The starting design was a nanobody that lay against a helix and a neighboring strand of its target, a response regulator receiver protein from Nitratidesulfovibrio.

Target: MRALIVEDDALSARVLHLTLNTHFDTVCTDDAERSFSAYMQALDGDAPFDVVLLDLMLPGESGLTVLERIRTVETERGLTRVPVLVTTAVTDINIALRAFEQGHIAAYLVKPLDFDRLLAELRTLGLIQAA

Starting nanobody: QVQLQESGGGLVQSGGSLRLSCAASRNISSIDLVGWYRQAPGNQRELVASISSDGSTSYVDSVKGRFTISRDIAENTVYLQMNSLNPEDTAVYYCKGLELLPGYIAAYWGKGTQVTVSS

Here is the predicted structure of the unmutated complex.
């Protein structure tokens, strides 16, 4: 199983990596351009990610832009949507509405993260085994 | 957990009016945003109107001046008054609620109600 972690804070990214690395091969990216490039490189390399953890607060642009580009590629190529979990400090309800409606996210997790809830969401998605 | 139930759909002639209701199973004032969405056959679901917990409203341009979203806290209900209907308004209309809870945002959907506008 492969996970893309989109997080610009190095300590947060490391904690997410350590939380997930027993279940996933993780790739961490810290801006929108690198995140989309990593998604495309994995997809074009026939080793797509099984889950994306996405912070909406990224340098220079919103993580919603990354999500929208991923969803566009999936539609254009007839692919099944990769599960996306939002992991962000953003609590603007209208931003959350767009993430659910246009981004088709599986969950919206608000920082500071509850890692038990994160793992529970991954179990619900069938991406890790039930405890 | 919140359940949302839409009602008030039906068949109406062009130029007519309908009022949709979205009844919540518990106190609607705790839900941070309630939105009405519609989906016509072969189209993506689109936001039509929303109302926030502070009473602020928002509309998509195609319905401004024709549709009004409102709420009745005592009845735990959000309404969509739809006037001057035209055949392009034909769709299944859905109610959606978002609630900010500790550590996450919960999303709730109704099952939808059909609106058909004949020419």
């Amino acid at each position: 199983m492969r996970a893309l972690i989109v997080e610009d804070d190095a300590l947060s990214a490391r904690v997410l990596h350590l939380t997930l690395n027993t279940h996933f091969d993780t790739v961490c990216t810290d801006d929108a351009e690198r995140s989309f490039s990593a998604y495309m490189q994995a997809l074009d390399g026939d080793a797509p990610f099984d889950v994306v953890l996405l912070d909406l607060m990224l340098p220079g642009e919103s993580g919603l832009t990354v999500l929208e580009r991923i969803r566009t590629v999936e539609t254009e190529r007839g692919l099944t949507r990769v599960p996306v979990l939002v992991t962000t400090a953003v609590t603007d309800i209208n931003i959350a509405l767009r993430a659910f409606e246009q981004g088709h996210i599986a969950a919206y997790l608000v920082k500071p993260l509850d890692f038990d809830r994160l793992l529970a969401e991954l179990r619900t998605l069938g991406l890790i085994q039930a405890a | 957990q919140v359940q949302l139930q839409e009602s008030g759909g039906g068949l109406v002639q062009s130029g007519g009016s309908l009022r949709l209701s979205c009844a919540a199973s518990r106190n609607i004032s705790s839900i941070d945003l309630v939105g009405w969405y519609r989906q016509a056959p072969g189209n993506q679901r689109e936001l039509v109107a929303s109302i926030s917990s502070d009473g602020s409203t928002s509309y998509v341009d195609s319905v401004k001046g024709r549709f009004t979203i409102s709420r009745d806290i005592a009845e735990n209900t959000v309404y969509l008054q739809m006037n001057s209907l035209n055949p392009e308004d034909t769709a299944v209309y859905y109610c959606k609620g978002l609630e900010l809870l500790p550590g996450y945002i919960a999303a709730y959907w109704g099952k939808g109600t059909q609106v058909t506008v004949s020419s």

All structures and binding outcomes here are computed predictions, not assay results. Numbering is sequential along each chain, rather than by an antibody scheme.

The binder's D32, L33, Y37 and L98 rested on the target helix carrying I93, A96, L97, F100 and E101, and its K96 formed a salt bridge with E101. In CDR3, G103 and I105 made backbone hydrogen bonds with the target strand at V110 and Y108.

## Round 1: position 58

S58→K was predicted to be beneficial and became the running best. This CDR2 serine had made no steady contact, whereas lysine grazed the target's N94. Its longer reach may have helped, though so light a touch explains little.

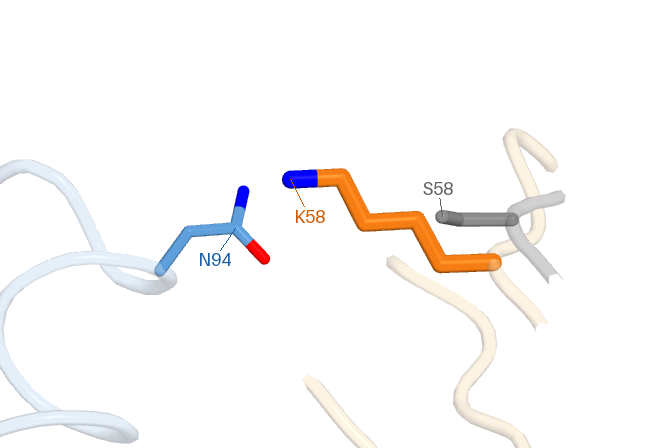
S58→K near target N94, with the old side chain gray, the new one orange and target residues blue. In every panel, a dashed line is a polar contact in that particular model; the text follows the consensus of the predictions, so the two can differ.

## Round 2: positions 58 and 104

With K58→H + Y104→W, the modelled interface deteriorated, and both were dropped. Histidine lost the touch on target N94, while tryptophan in CDR3 lay against target L109 and R117 as tyrosine had. The lost contact is a plausible cause, but the larger ring could also have contributed.

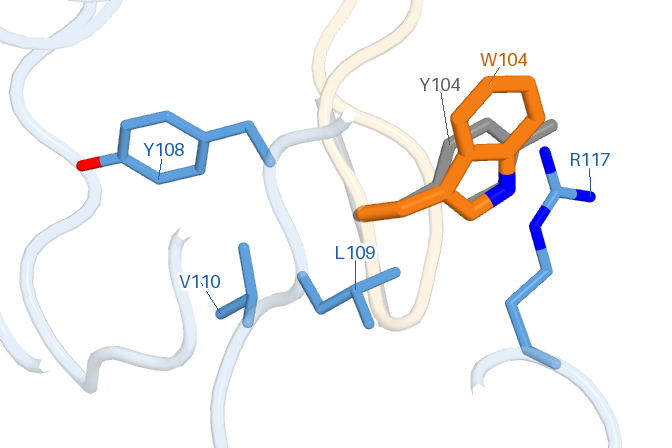
Y104→W beside target L109 and R117.

## Round 3: positions 58, 104 and 105

K58→L + Y104→Q + I105→K was expected to reduce affinity and was not kept. The pose shifted. Leucine missed target N94, and glutamine traded the aromatic packing for a backbone hydrogen bond to V110. K105 reached target L109 and formed a salt bridge with E121, but gave up isoleucine's nonpolar contacts and backbone bond to Y108. The new charge pair apparently could not offset these losses.

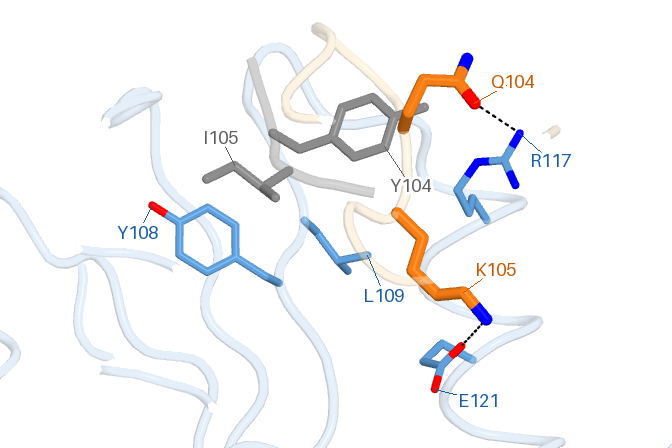
I105→K + Y104→Q near target Y108, L109, R117 and E121, with the old binder overlaid on the new pose.

## Round 4: positions 33 and 98

L33→P + L98→F was predicted to bind far worse and was discarded. The leucines, in CDR1 and CDR3, had both covered target I93 and L97, with L98 also meeting A96 and F100. The variant could not be placed reliably, so its contacts are unknown. Proline may have distorted its loop, or the rigid ring may have fitted poorly.

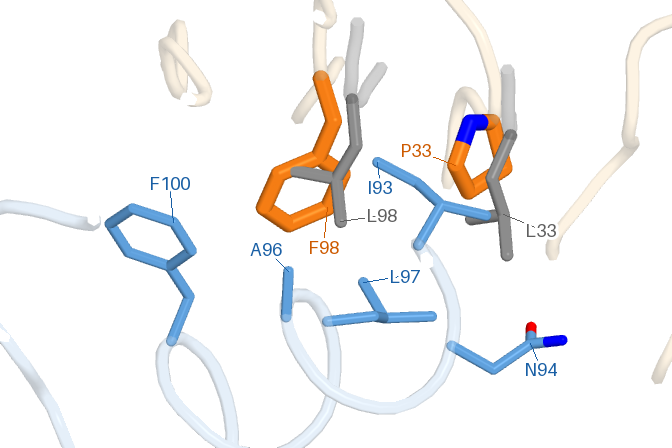
L33→P + L98→F beside target I93, A96, L97 and F100.

## Round 5: position 52

S52→V was predicted to be neutral, leaving the running best unchanged. Valine settled against target I93, which the CDR2 serine had not steadily reached, but the binder's Y37 lost contact with L97. The gain and loss may have cancelled.

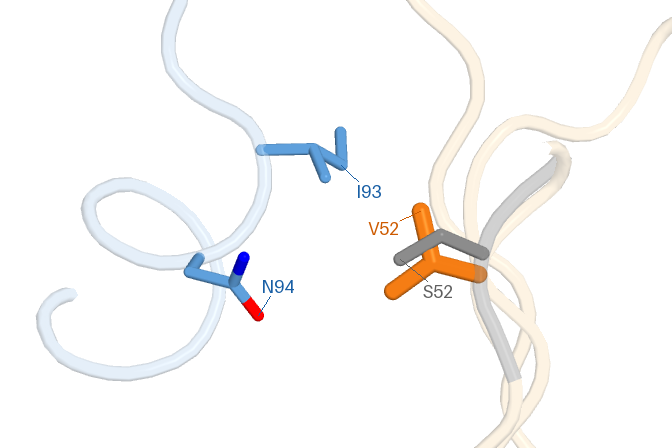
S52→V near target I93 and N94.

## Round 6: position 96

After K96→L, the modelled interaction got much stronger, giving a new running best. Leucine gave up this CDR3 position's salt bridge with target E101 and only brushed L97, while the binder's framework W109 moved its contact from E101 to F100. Stripping water from a charged group is costly, so a nonpolar side chain probably suited this hydrophobic neighborhood better, even without the charge pair.

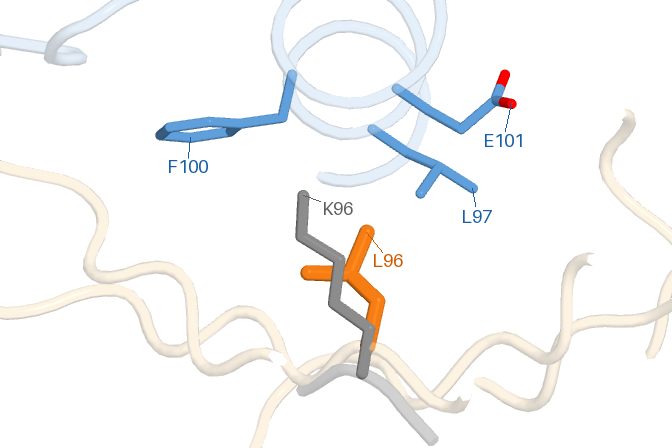
K96→L beside target L97, F100 and E101.

## Round 7: positions 100, 103 and 104

L100→N + G103→H + Y104→F left the modelled interface about as good as before and was not adopted. Asparagine replaced packing on target T91 with a hydrogen bond to its backbone. Histidine kept the V110 bond and reached target P112 and D114, while phenylalanine preserved tyrosine's contacts. The added polar contacts may only have repaid the cost of displacing water.

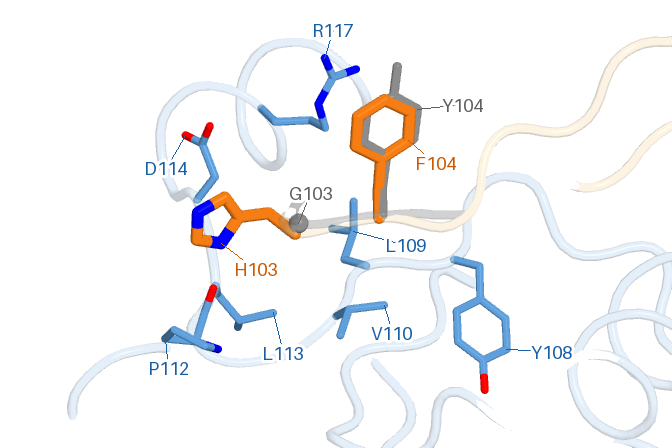
G103→H + Y104→F near target L109, V110, P112, D114 and R117.

## Round 8: position 105

I105→T was expected to reduce affinity sharply and was rejected. Isoleucine had nestled among target I93, A96 and Y108 while bonding to Y108's backbone; with threonine, no dependable pose emerged. Both side chains are beta-branched, so threonine's polarity or smaller size likely unsettled this greasy site.

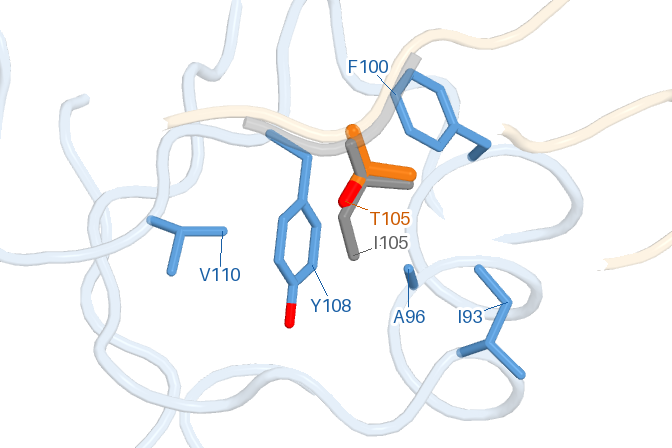
I105→T near target I93, A96 and Y108.

## Round 9: positions 98 and 103

The modelled interaction got much weaker with L98→F + G103→R, and neither was retained. Phenylalanine held target I93, L97 and F100 but lost A96. Arginine kept the V110 bond and added hydrogen bonds to the backbone of target P112 and L113. Since L98→F also appeared in round 4, suspicion falls on the ring, though it was never tested alone.

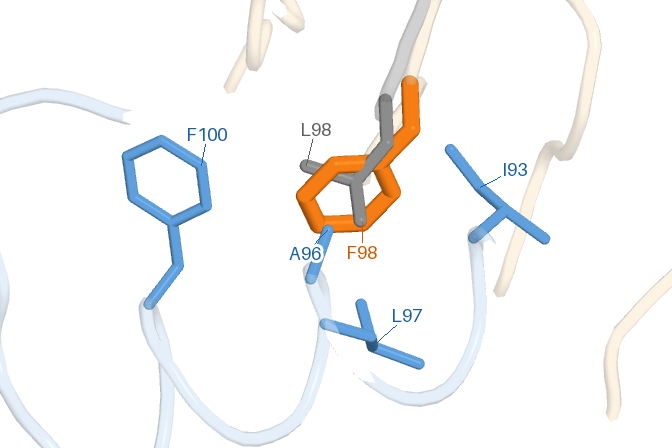
L98→F against target I93, A96, L97 and F100.

## Round 10: positions 33, 52 and 103

L33→G + S52→T + G103→S improved the modelled interface, and the trio entered the running best. Glycine left target L97 and only skimmed I93, threonine took up packing on I93, and serine kept the V110 backbone bond. The binder's I105 lost I93 and A96, but its framework Y37, Q44 and R45 gained hydrogen bonds to the target. Removing bulk may have let the framework settle closer, although no single substitution can be credited.

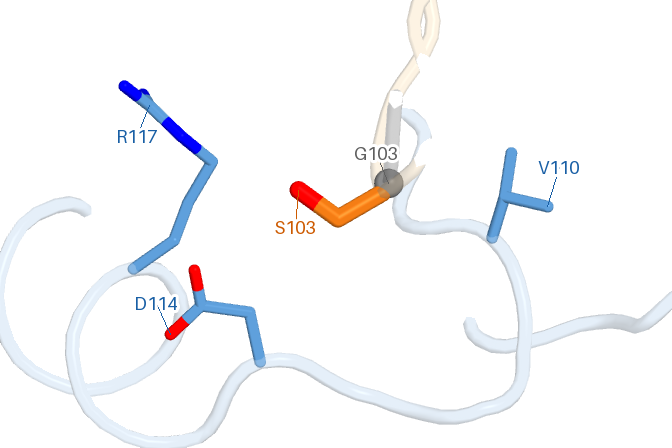
G103→S near target V110, D114 and R117.

## Round 11: position 35

G35→A was predicted to be deleterious and was set aside. Alanine rested on target L97, which this CDR1 glycine had hardly touched, but the newly gained framework hydrogen bonds disappeared. Even a methyl group may have wedged the surfaces apart.

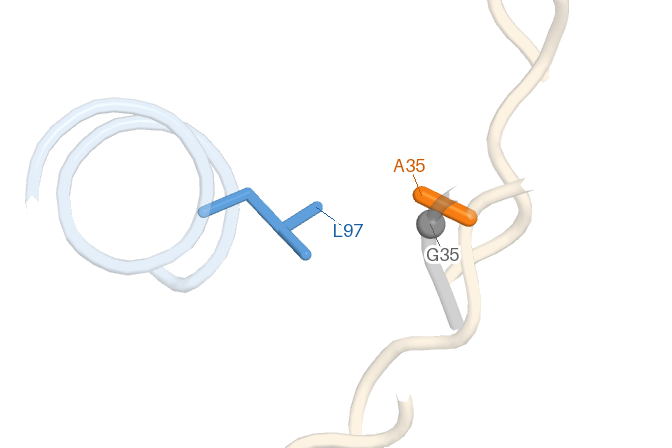
G35→A beside target L97.

## Round 12: positions 32 and 104

D32→N + Y104→F was expected to enhance affinity and was carried forward. The pair removed a charge in CDR1 and a hydroxyl in CDR3, yet N32 still met target I93, and F104 still met L109 and R117. Elsewhere, the binder's L47 gained target R98, its R45 lost target H104, and its L98 lost I93. Lower polarity beside nonpolar residues may have helped, but the contacts give no clear explanation.

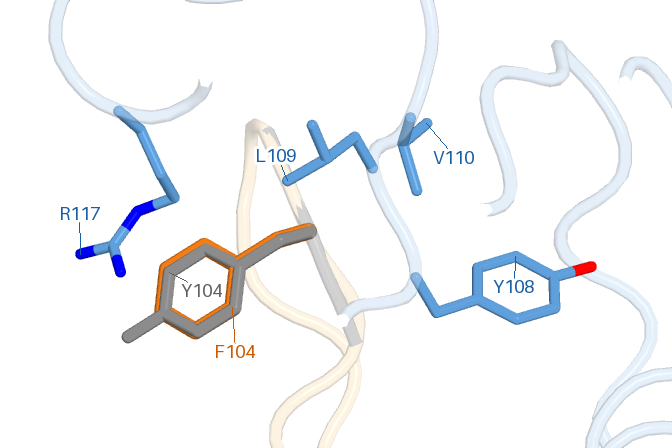
Y104→F beside target L109 and R117.

## Round 13: positions 33 and 105

With G33→S + I105→P, the design was predicted to bind much worse and was abandoned. No trustworthy pose remained. Proline lacks the backbone NH used in strand pairing, so it may have broken isoleucine's link to target Y108. Serine could also have crowded I93, which glycine had just skimmed.

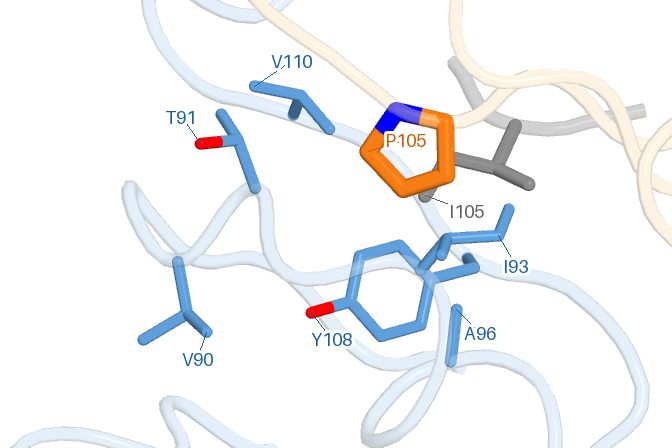
I105→P near target I93, A96 and Y108.

## Round 14: positions 58, 98 and 103

The modelled interface deteriorated greatly with K58→Q + L98→W + S103→N, so the running best stood. Glutamine lost target N94, and tryptophan gained I93 but surrendered A96 and F100. Asparagine kept the V110 bond and reached P112 and D114, while the binder's Y37 lost its hydrogen bond to L97. Again, an aromatic at 98 may have been too bulky.

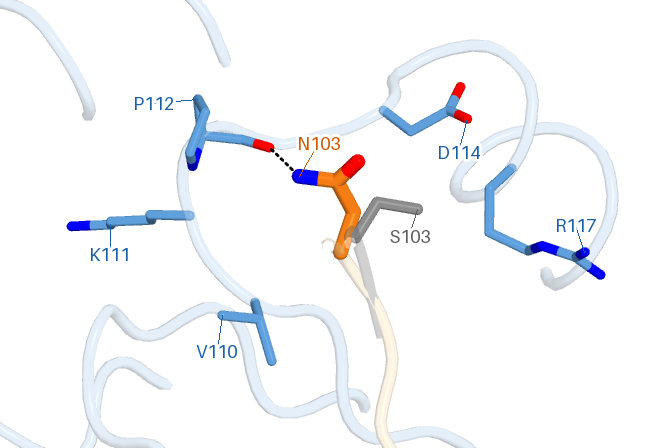
S103→N near target V110, P112 and D114.

## Round 15: positions 35, 104 and 105

G35→Q + F104→R + I105→W weakened the modelled interaction and was not taken up. Glutamine pressed on target L97 and, as with alanine, the binder's Y37 lost its hydrogen bond there. Arginine kept phenylalanine's contacts but brought a like charge close to target R117. Tryptophan retained Y108 and added T91, I93 and A96, apparently too little to outweigh the likely crowding and repulsion.

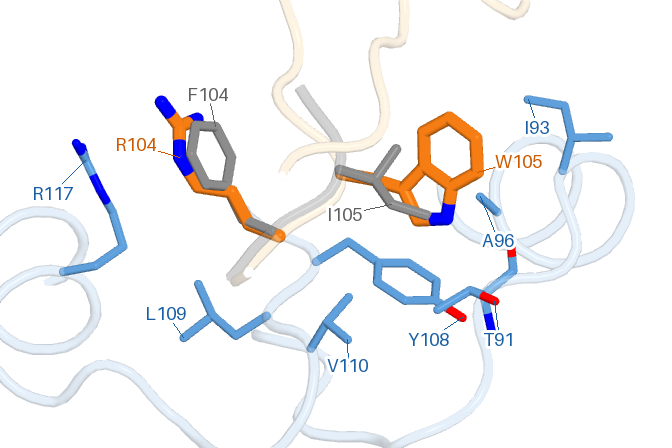
I105→W + F104→R near target T91, I93, A96, Y108 and R117.

## What the predictions favor

The best design came from round 12 and carried D32→N + L33→G + S52→T + S58→K + K96→L + G103→S + Y104→F. It had a confidently modelled interface and was predicted to bind far better than the start.

Final nanobody: QVQLQESGGGLVQSGGSLRLSCAASRNISSINGVGWYRQAPGNQRELVASITSDGSTKYVDSVKGRFTISRDIAENTVYLQMNSLNPEDTAVYYCLGLELLPSFIAAYWGKGTQVTVSS

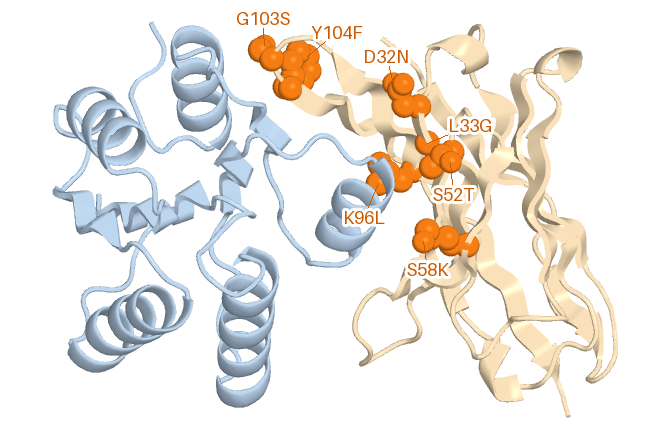
The final complex, with the target pale blue, the binder pale orange and side chains that differ from the start as orange spheres.

Against the target helix, the predictions favor leucines at binder positions 96 and 98, covering A96, L97 and F100 with support from framework Y37, L47 and W109. They also favor glycine at 35 and lysine at 58 reaching target N94. On evidence from combined substitutions only, they favor N32, G33 and T52 around target I93.

Along the target strand, they favor backbone pairing from binder positions 103 and 105, with a small residue sufficient at 103, isoleucine at 105, and phenylalanine at 104 against L109 and R117.

They disfavor lysine at 96, added bulk at 35 and threonine at 105. Less certainly, they disfavor aromatics at 98, proline at 33 or 105, lysine at 105, and positive charge beside target R117. Extra contacts were no guarantee of better predicted binding, especially when the strand pairing or framework hydrogen bonds were lost.